# Editing a nanobody against a Bacillaceae core-binding domain

A lone tyrosine stood among the leucines, alanines and polar side chains of a mostly helical site on the target, a core-binding (CB) domain-containing protein from Bacillaceae. The binder was a 113-residue nanobody. All structures were computed, as was every verdict on whether an edit strengthened, weakened or maintained binding.

Target sequence: MNFHHAIDEFLLYLQVEKNYAANTLTGYAYDLKSLEQFLLAHNRPLDVSQLQTSTIRRFIQDQVLQHKISPKTVHRRISCLHSFSNFCLHEKLIETVYIHPSTLIINAFII

Starting nanobody: DVQLVESGGGLVQPGGSLRLSCAASESSLSFNYRAWYRQGPGEQRELVAVIFSGGMTSYADSVKGRFTISRDNAKNMVYLLMSNLRPEDTAVYYCNRGEDGPWGQGTQVTVSS

Predicted structure:
Amino acid sequence: MNFHHAIDEFLLYLQVEKNYAANTLTGYAYDLKSLEQFLLAHNRPLDVSQLQTSTIRRFIQDQVLQHKISPKTVHRRISCLHSFSNFCLHEKLIETVYIHPSTLIINAFII
Amino acid sequence: DVQLVESGGGLVQPGGSLRLSCAASESSLSFNYRAWYRQGPGEQRELVAVIFSGGMTSYADSVKGRFTISRDNAKNMVYLLMSNLRPEDTAVYYCNRGEDGPWGQGTQVTVSS
């Protein structure tokens, strides 16, 4: 599925079914836009098939090392991507998920 | 880079209406959202309204039912229609596409009798 379509469905789901506030929706939209920019910079397709552990790990490393985002922003982006990947799996948009195993991924991103 | 320029602010009486405009420089068809923020005297900047690329909108509780965000993709414009304005809406209003700067000069809205 196209990355933009999946994001639109995800944000709509969060608003309608989870009643998320505007600040959270906007923050998650910015986190996903940041992933989109990473994919474009590495000539990768804008498709939910990119929601794989290796790709997500490289994205977070890039954000920390090259963009020097704050630890709070890192945690929000990890939370967003975790939630988005689970949404895509639950809706059967992907067959493989970033979050497994979640403890390993958390340890890789925690300093 | 996309540049965002706010306009349409002014002095208005309580209960009045005002339409703010956000002009964007030519931008790609990539994923985008646009948001309005405001900052009152001595206050932190707060999110007011957002329109997402799919057309979904969301509002701060303080402005729900009074403010409407909209866009015109052909003109690369985003609008904020503010109705039933109150003194508490007095602020500098900013248009942005993200959490981080750069922030423009904004447009002043003053609601006073």

Residues were numbered sequentially along each chain, not by an antibody scheme. The starting design served as the first lead.

## Variant 1: F52R/S58R

Arginines replaced two CDR2 residues: Phe52, which lay against target Leu11, Leu25, Thr26 and Ala29, and Ser58, which touched target Ala22. The modelled interface deteriorated sharply, and no reliable pose emerged. Burying charge in a largely nonpolar patch was probably costly, though the two edits were not separated.

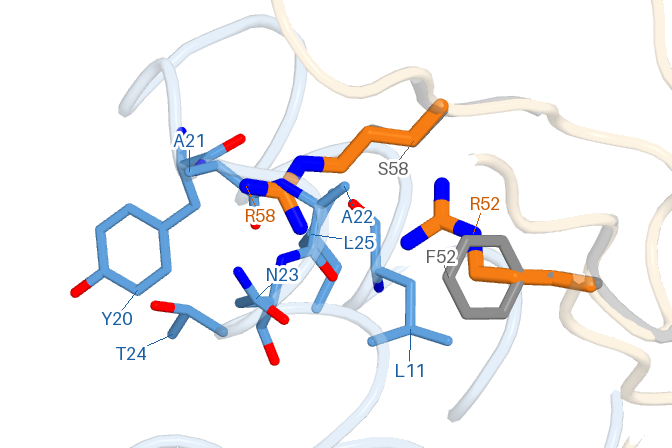
F52R/S58R laid onto the earlier pose near target Leu11, Ala22 and Leu25, with old side chains gray, new ones orange and target residues blue. Only one of the repeated predictions is pictured each time, with dashes for its possible hydrogen bonds; the text follows the consensus of the predictions, so the two can differ.

## Variant 2: M56Y

Met56 in CDR2, resting on target Leu11, Leu12 and Gln15, became tyrosine. The modelled interface deteriorated. The ring kept both leucines but lost Gln15, suggesting that flexible methionine followed this surface better.

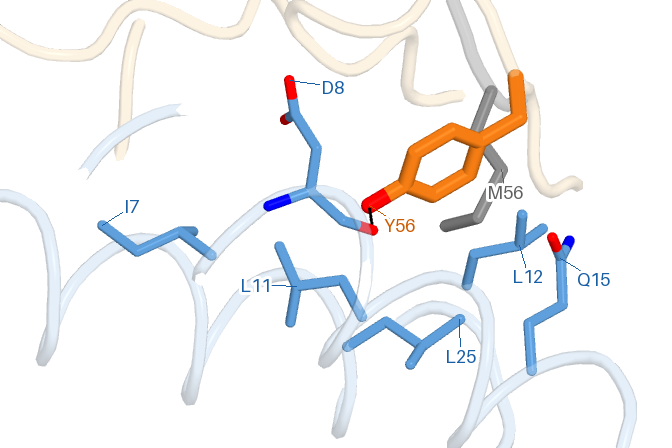
M56Y beside target Leu11, Leu12 and Gln15.

## Variant 3: S53Q

Glutamine replaced CDR2 Ser53, a hydrogen-bond partner of target Asp8. The modelled interface improved, making this the current lead. Gln53 instead touched and hydrogen-bonded to target His4, probably thanks to its longer reach. Elsewhere, binder Phe31 gained contact with target Leu11, and binder Arg97 exchanged a like-charge encounter with target Lys33 for a backbone hydrogen bond.

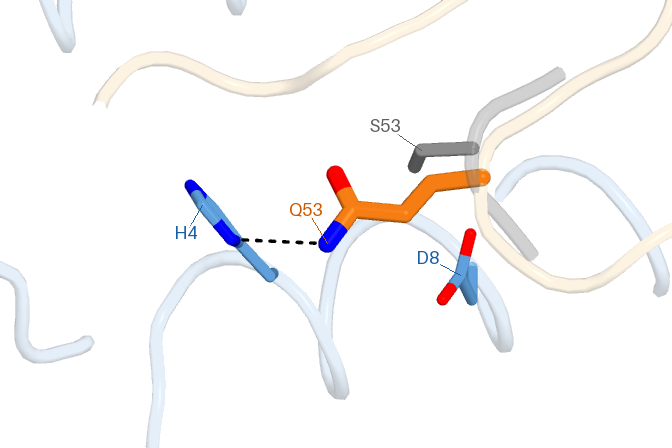
S53Q with target His4 and Asp8.

## Variant 4: G54L

Gly54 in CDR2, which made a backbone hydrogen bond to target Asp8, became leucine. The modelled interface deteriorated. Leu54 leaned on Asp8 without that bond, and binder Phe31, Phe52 and Gln53 each lost an interaction. A greasy side chain beside a carboxylate may have displaced the loop.

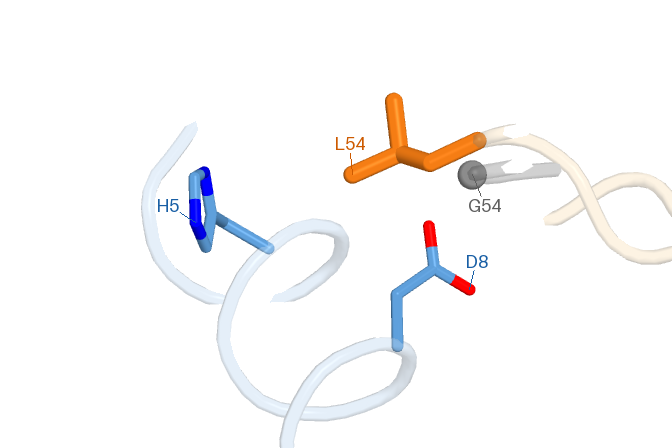
G54L near target His5 and Asp8.

## Variant 5: F52M

Methionine took the place of binder Phe52 over target Leu11, Leu25, Thr26 and Ala29. A large deterioration of the modelled interface followed, with no dependable placement. Hydrophobicity alone seemed insufficient without the flat, rigid ring.

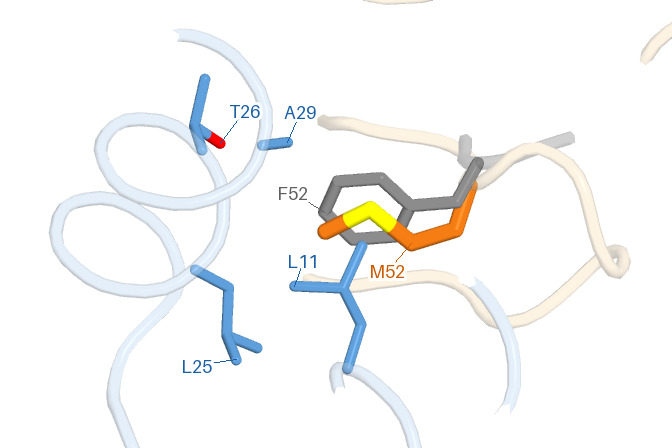
F52M superimposed on the earlier pose, with target Leu11, Leu25, Thr26 and Ala29.

## Variant 6: Y33R

Tyr33 in CDR1, which lay against target Ala29 and Tyr30, became arginine. The modelled interface deteriorated severely, leaving the pose uncertain. The new charge may have suited neither that nonpolar surface nor nearby target Lys33.

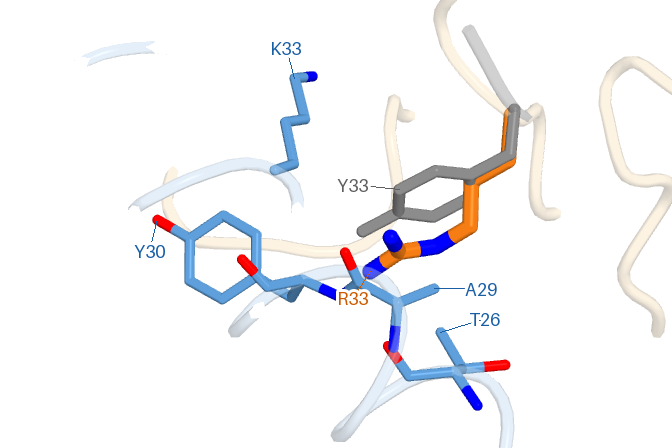
Y33R on the earlier pose, near target Ala29, Tyr30 and Lys33.

## Variant 7: R97L

Leucine replaced CDR3 Arg97, which had a backbone hydrogen bond to target Lys33. The modelled interface was essentially unchanged, and the edit was not kept. The bond persisted, so the side chain apparently mattered little.

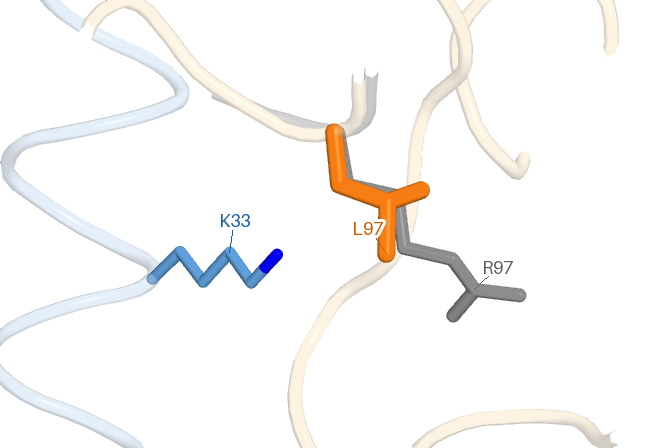
R97L beside target Lys33.

## Variant 8: V50W

Val50 in CDR2, which only grazed target Thr26, was enlarged to tryptophan. The modelled interface deteriorated greatly. No credible pose formed, perhaps because the indole needed more room than the gap offered.

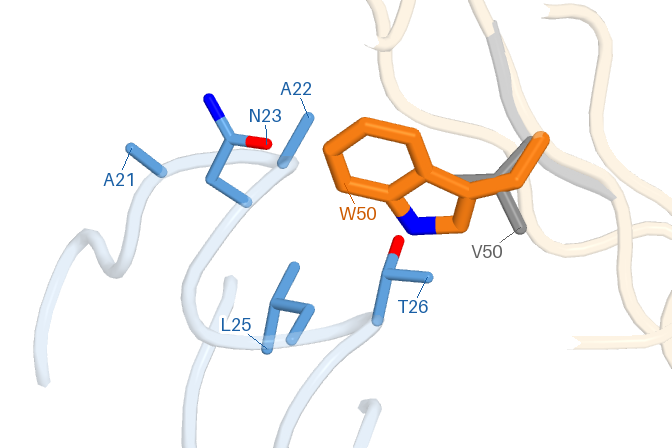
V50W overlaid on the earlier pose, near target Ala22, Leu25 and Thr26.

## Variant 9: F52Y

This edit added a hydroxyl to binder Phe52, amid target Leu11, Leu25, Thr26 and Ala29. The modelled interface deteriorated steeply, and the binder could not be placed reliably. Together with the methionine result, this suggested a snug nonpolar pocket with little tolerance for altered shape or polarity.

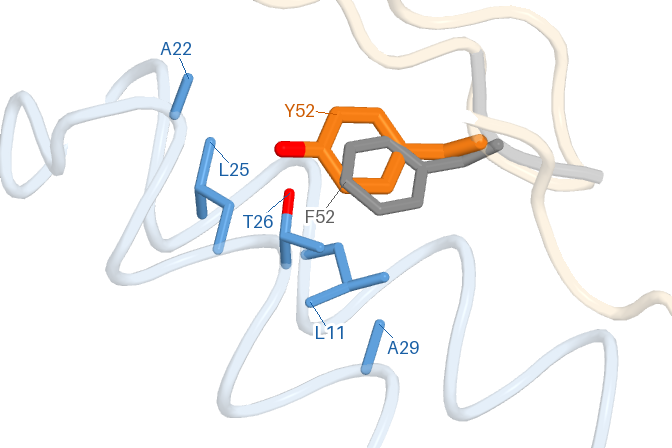
F52Y laid onto the earlier pose among target Leu11, Leu25, Thr26 and Ala29.

## Variant 10: E99P

Proline replaced CDR3 Glu99, which touched target Tyr30 and formed a salt bridge with Arg76. The modelled interface deteriorated. Pro99 still met Tyr30, but the salt bridge disappeared, as did the contacts that binder Phe31 and Arg97 had gained with S53Q. Lost charge pairing and a stiffer loop were both plausible causes.

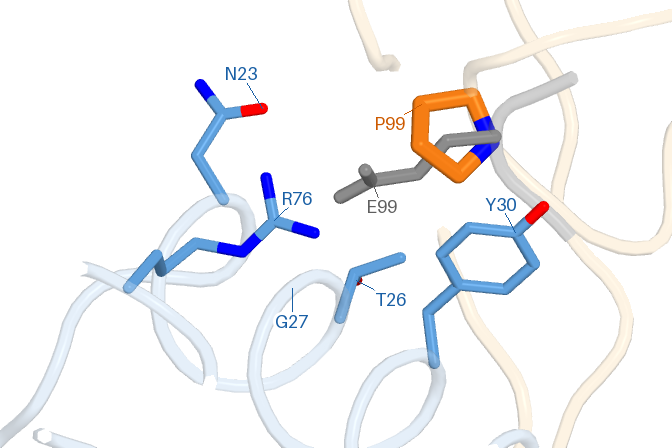
E99P with target Tyr30 and Arg76.

## Variant 11: Y59F/D100Y

CDR2 Tyr59, which brushed target Ala22, became phenylalanine, while CDR3 Asp100, which touched and hydrogen-bonded to target Tyr30, became tyrosine. The modelled interface deteriorated heavily, with no trustworthy pose. Losing the aspartate's bond was a possible reason, but neither edit was tested alone.

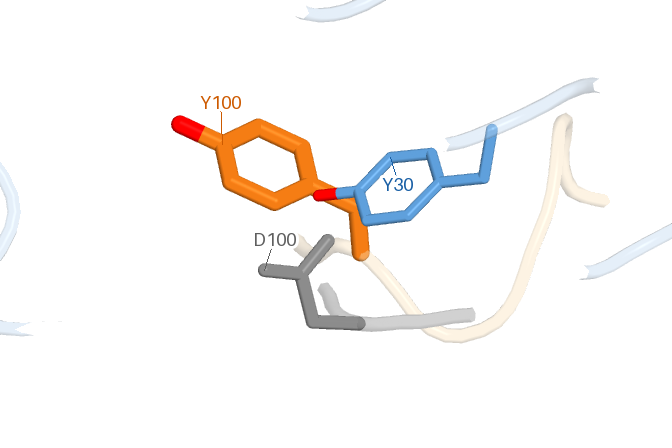
D100Y placed on the earlier pose beside target Tyr30.

## Variant 12: F31W/R97Y

CDR1 Phe31 became tryptophan and CDR3 Arg97 became tyrosine. Phe31 had contacted target His4, Ile7, Asp8 and Leu11, with backbone hydrogen bonds to His4 and Glu36; Arg97 had its backbone bond to target Lys33. The modelled interface held about level, and the current lead stayed.

Trp31 reached target Ala29 and Lys33 and hydrogen-bonded to Asp8, whereas Tyr97 scarcely met Lys33. The backbone bonds at both positions vanished, along with the bond from binder Gln53 to His4, so gains and losses may have cancelled.

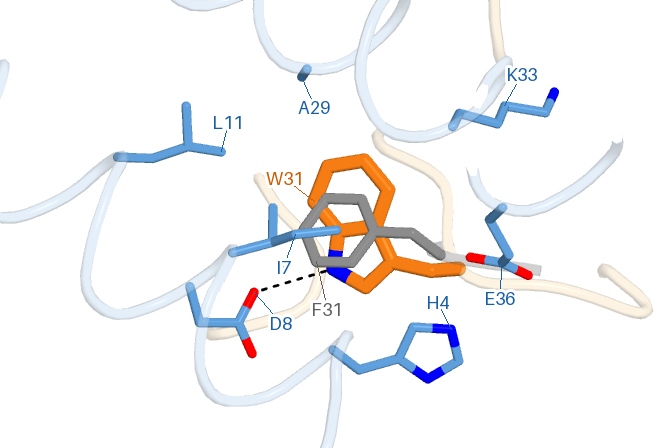
F31W among target His4, Ile7, Asp8, Leu11 and Lys33.

## Variant 13: L29M/S30L

In CDR1, Leu29 became methionine and Ser30 became leucine. Both had only skimmed target His4, Glu36 and Leu40, with Leu29 also near Leu46 and Ser30 near Lys33 and Gln37. The modelled interface improved, and both edits joined S53Q in the current lead.

Met29 rested on target Leu40 and made a backbone hydrogen bond to His4. Leu30 nestled against target Lys33, Glu36, Gln37 and Leu40. The pair probably tightened a loose edge, where even polar residues offer carbon stems for packing, though neither edit could be credited individually.

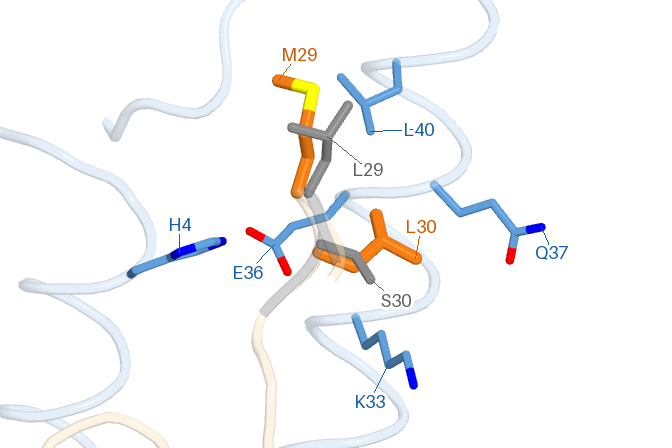
L29M/S30L with target His4, Lys33, Glu36, Gln37 and Leu40.

## Variant 14: S58G

Binder Ser58, in contact with target Ala22, was trimmed to glycine. The modelled interface deteriorated drastically, and no convincing pose remained. So small a contact did not explain so large an effect; added backbone flexibility may have contributed.

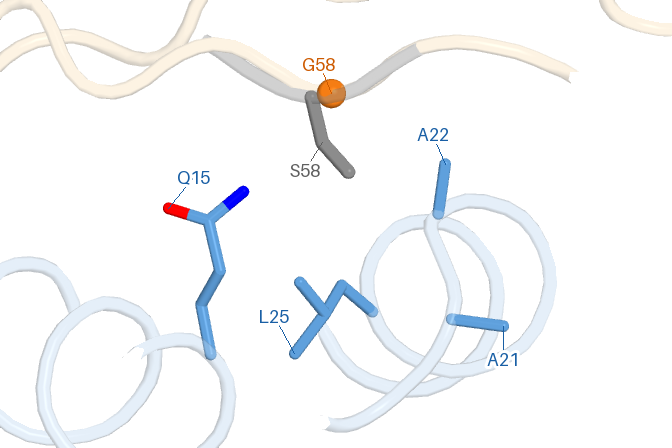
S58G near target Gln15, Ala22 and Leu25.

## Variant 15: F31I/S58W

Isoleucine replaced binder Phe31, then against target His4, Ile7, Asp8, Leu11 and Ala29, and tryptophan replaced binder Ser58 beside target Ala22. The modelled interface deteriorated sharply, with no settled pose. Losing the ring, crowding Ala22, or both could have been responsible.

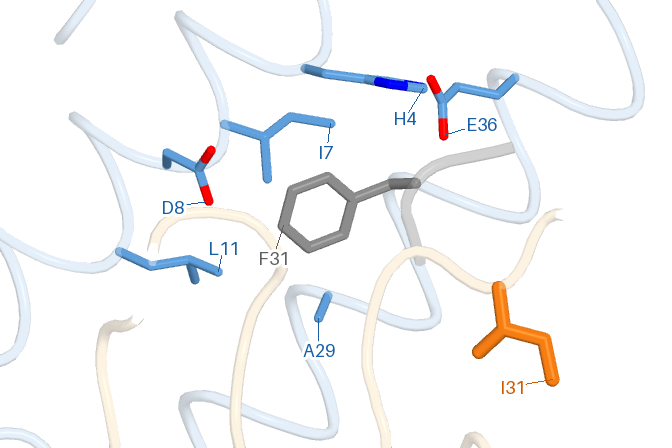
F31I superimposed on the earlier pose, near target His4, Ile7, Asp8 and Leu11.

## Variant 16: Y33I

Binder Tyr33, lying on target Ala29 and Tyr30, became isoleucine. The modelled interface improved, and the edit was kept. Ile33 held both contacts and added target Lys33, although binder Gln53 let go of His4 and binder Asp100 lost its hydrogen bond to Tyr30. A compact nonpolar side chain seemed to fit better than tyrosine or arginine.

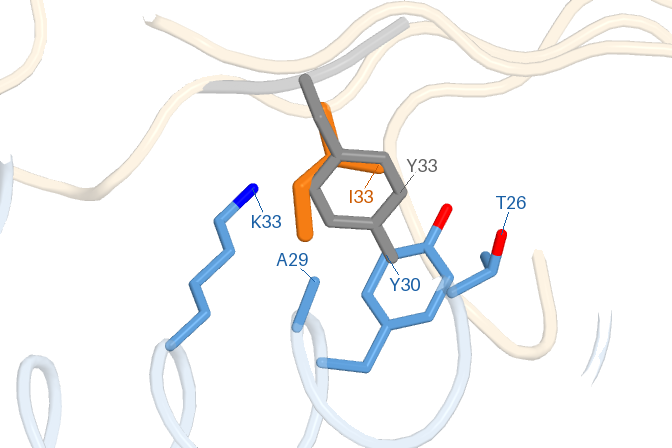
Y33I beside target Ala29, Tyr30 and Lys33.

## The design with L29M/S30L/Y33I/S53Q

Variant 16 was the best overall. Its modelled interface was confidently predicted and greatly improved over the start.

Final nanobody: DVQLVESGGGLVQPGGSLRLSCAASESSMLFNIRAWYRQGPGEQRELVAVIFQGGMTSYADSVKGRFTISRDNAKNMVYLLMSNLRPEDTAVYYCNRGEDGPWGQGTQVTVSS

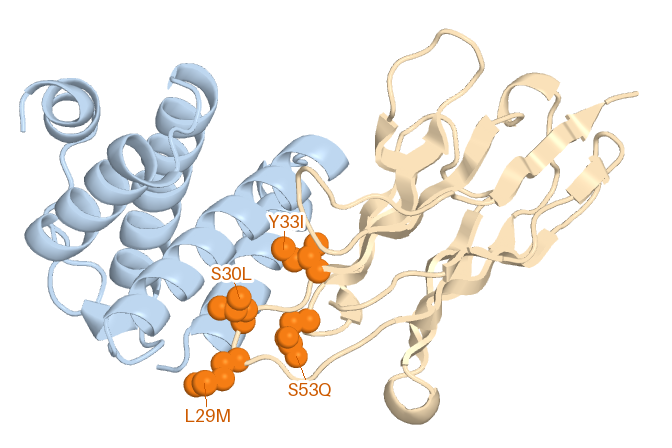
The whole final complex, with the target pale blue, the binder pale orange and the side chains of L29M/S30L/Y33I/S53Q as orange spheres.

## What this target wants from a binder

The predictions favored a closely fitted nonpolar core: binder Phe52 against target Leu11, Leu25, Thr26 and Ala29, flanked by an aromatic residue at binder position 31 and flexible Met56. In CDR1, they favored the Met29 and Leu30 pair around target Leu40, and compact Ile33 against target Ala29, Tyr30 and Lys33.

Around that core, they favored keeping binder Gly54 for its backbone bond to target Asp8, Ser58 beside target Ala22, and acidic Glu99, which ultimately paired with target Arg76 and Arg77. Binder Gln53 helped when introduced, although its His4 contacts did not last, and position 97 tolerated substitution.

In the binder, the predictions argued against replacing Phe52 even conservatively, adding bulk at positions 50 or 54, placing positive charge at 33, removing the side chain at 58, or trading the glutamate at 99 for proline.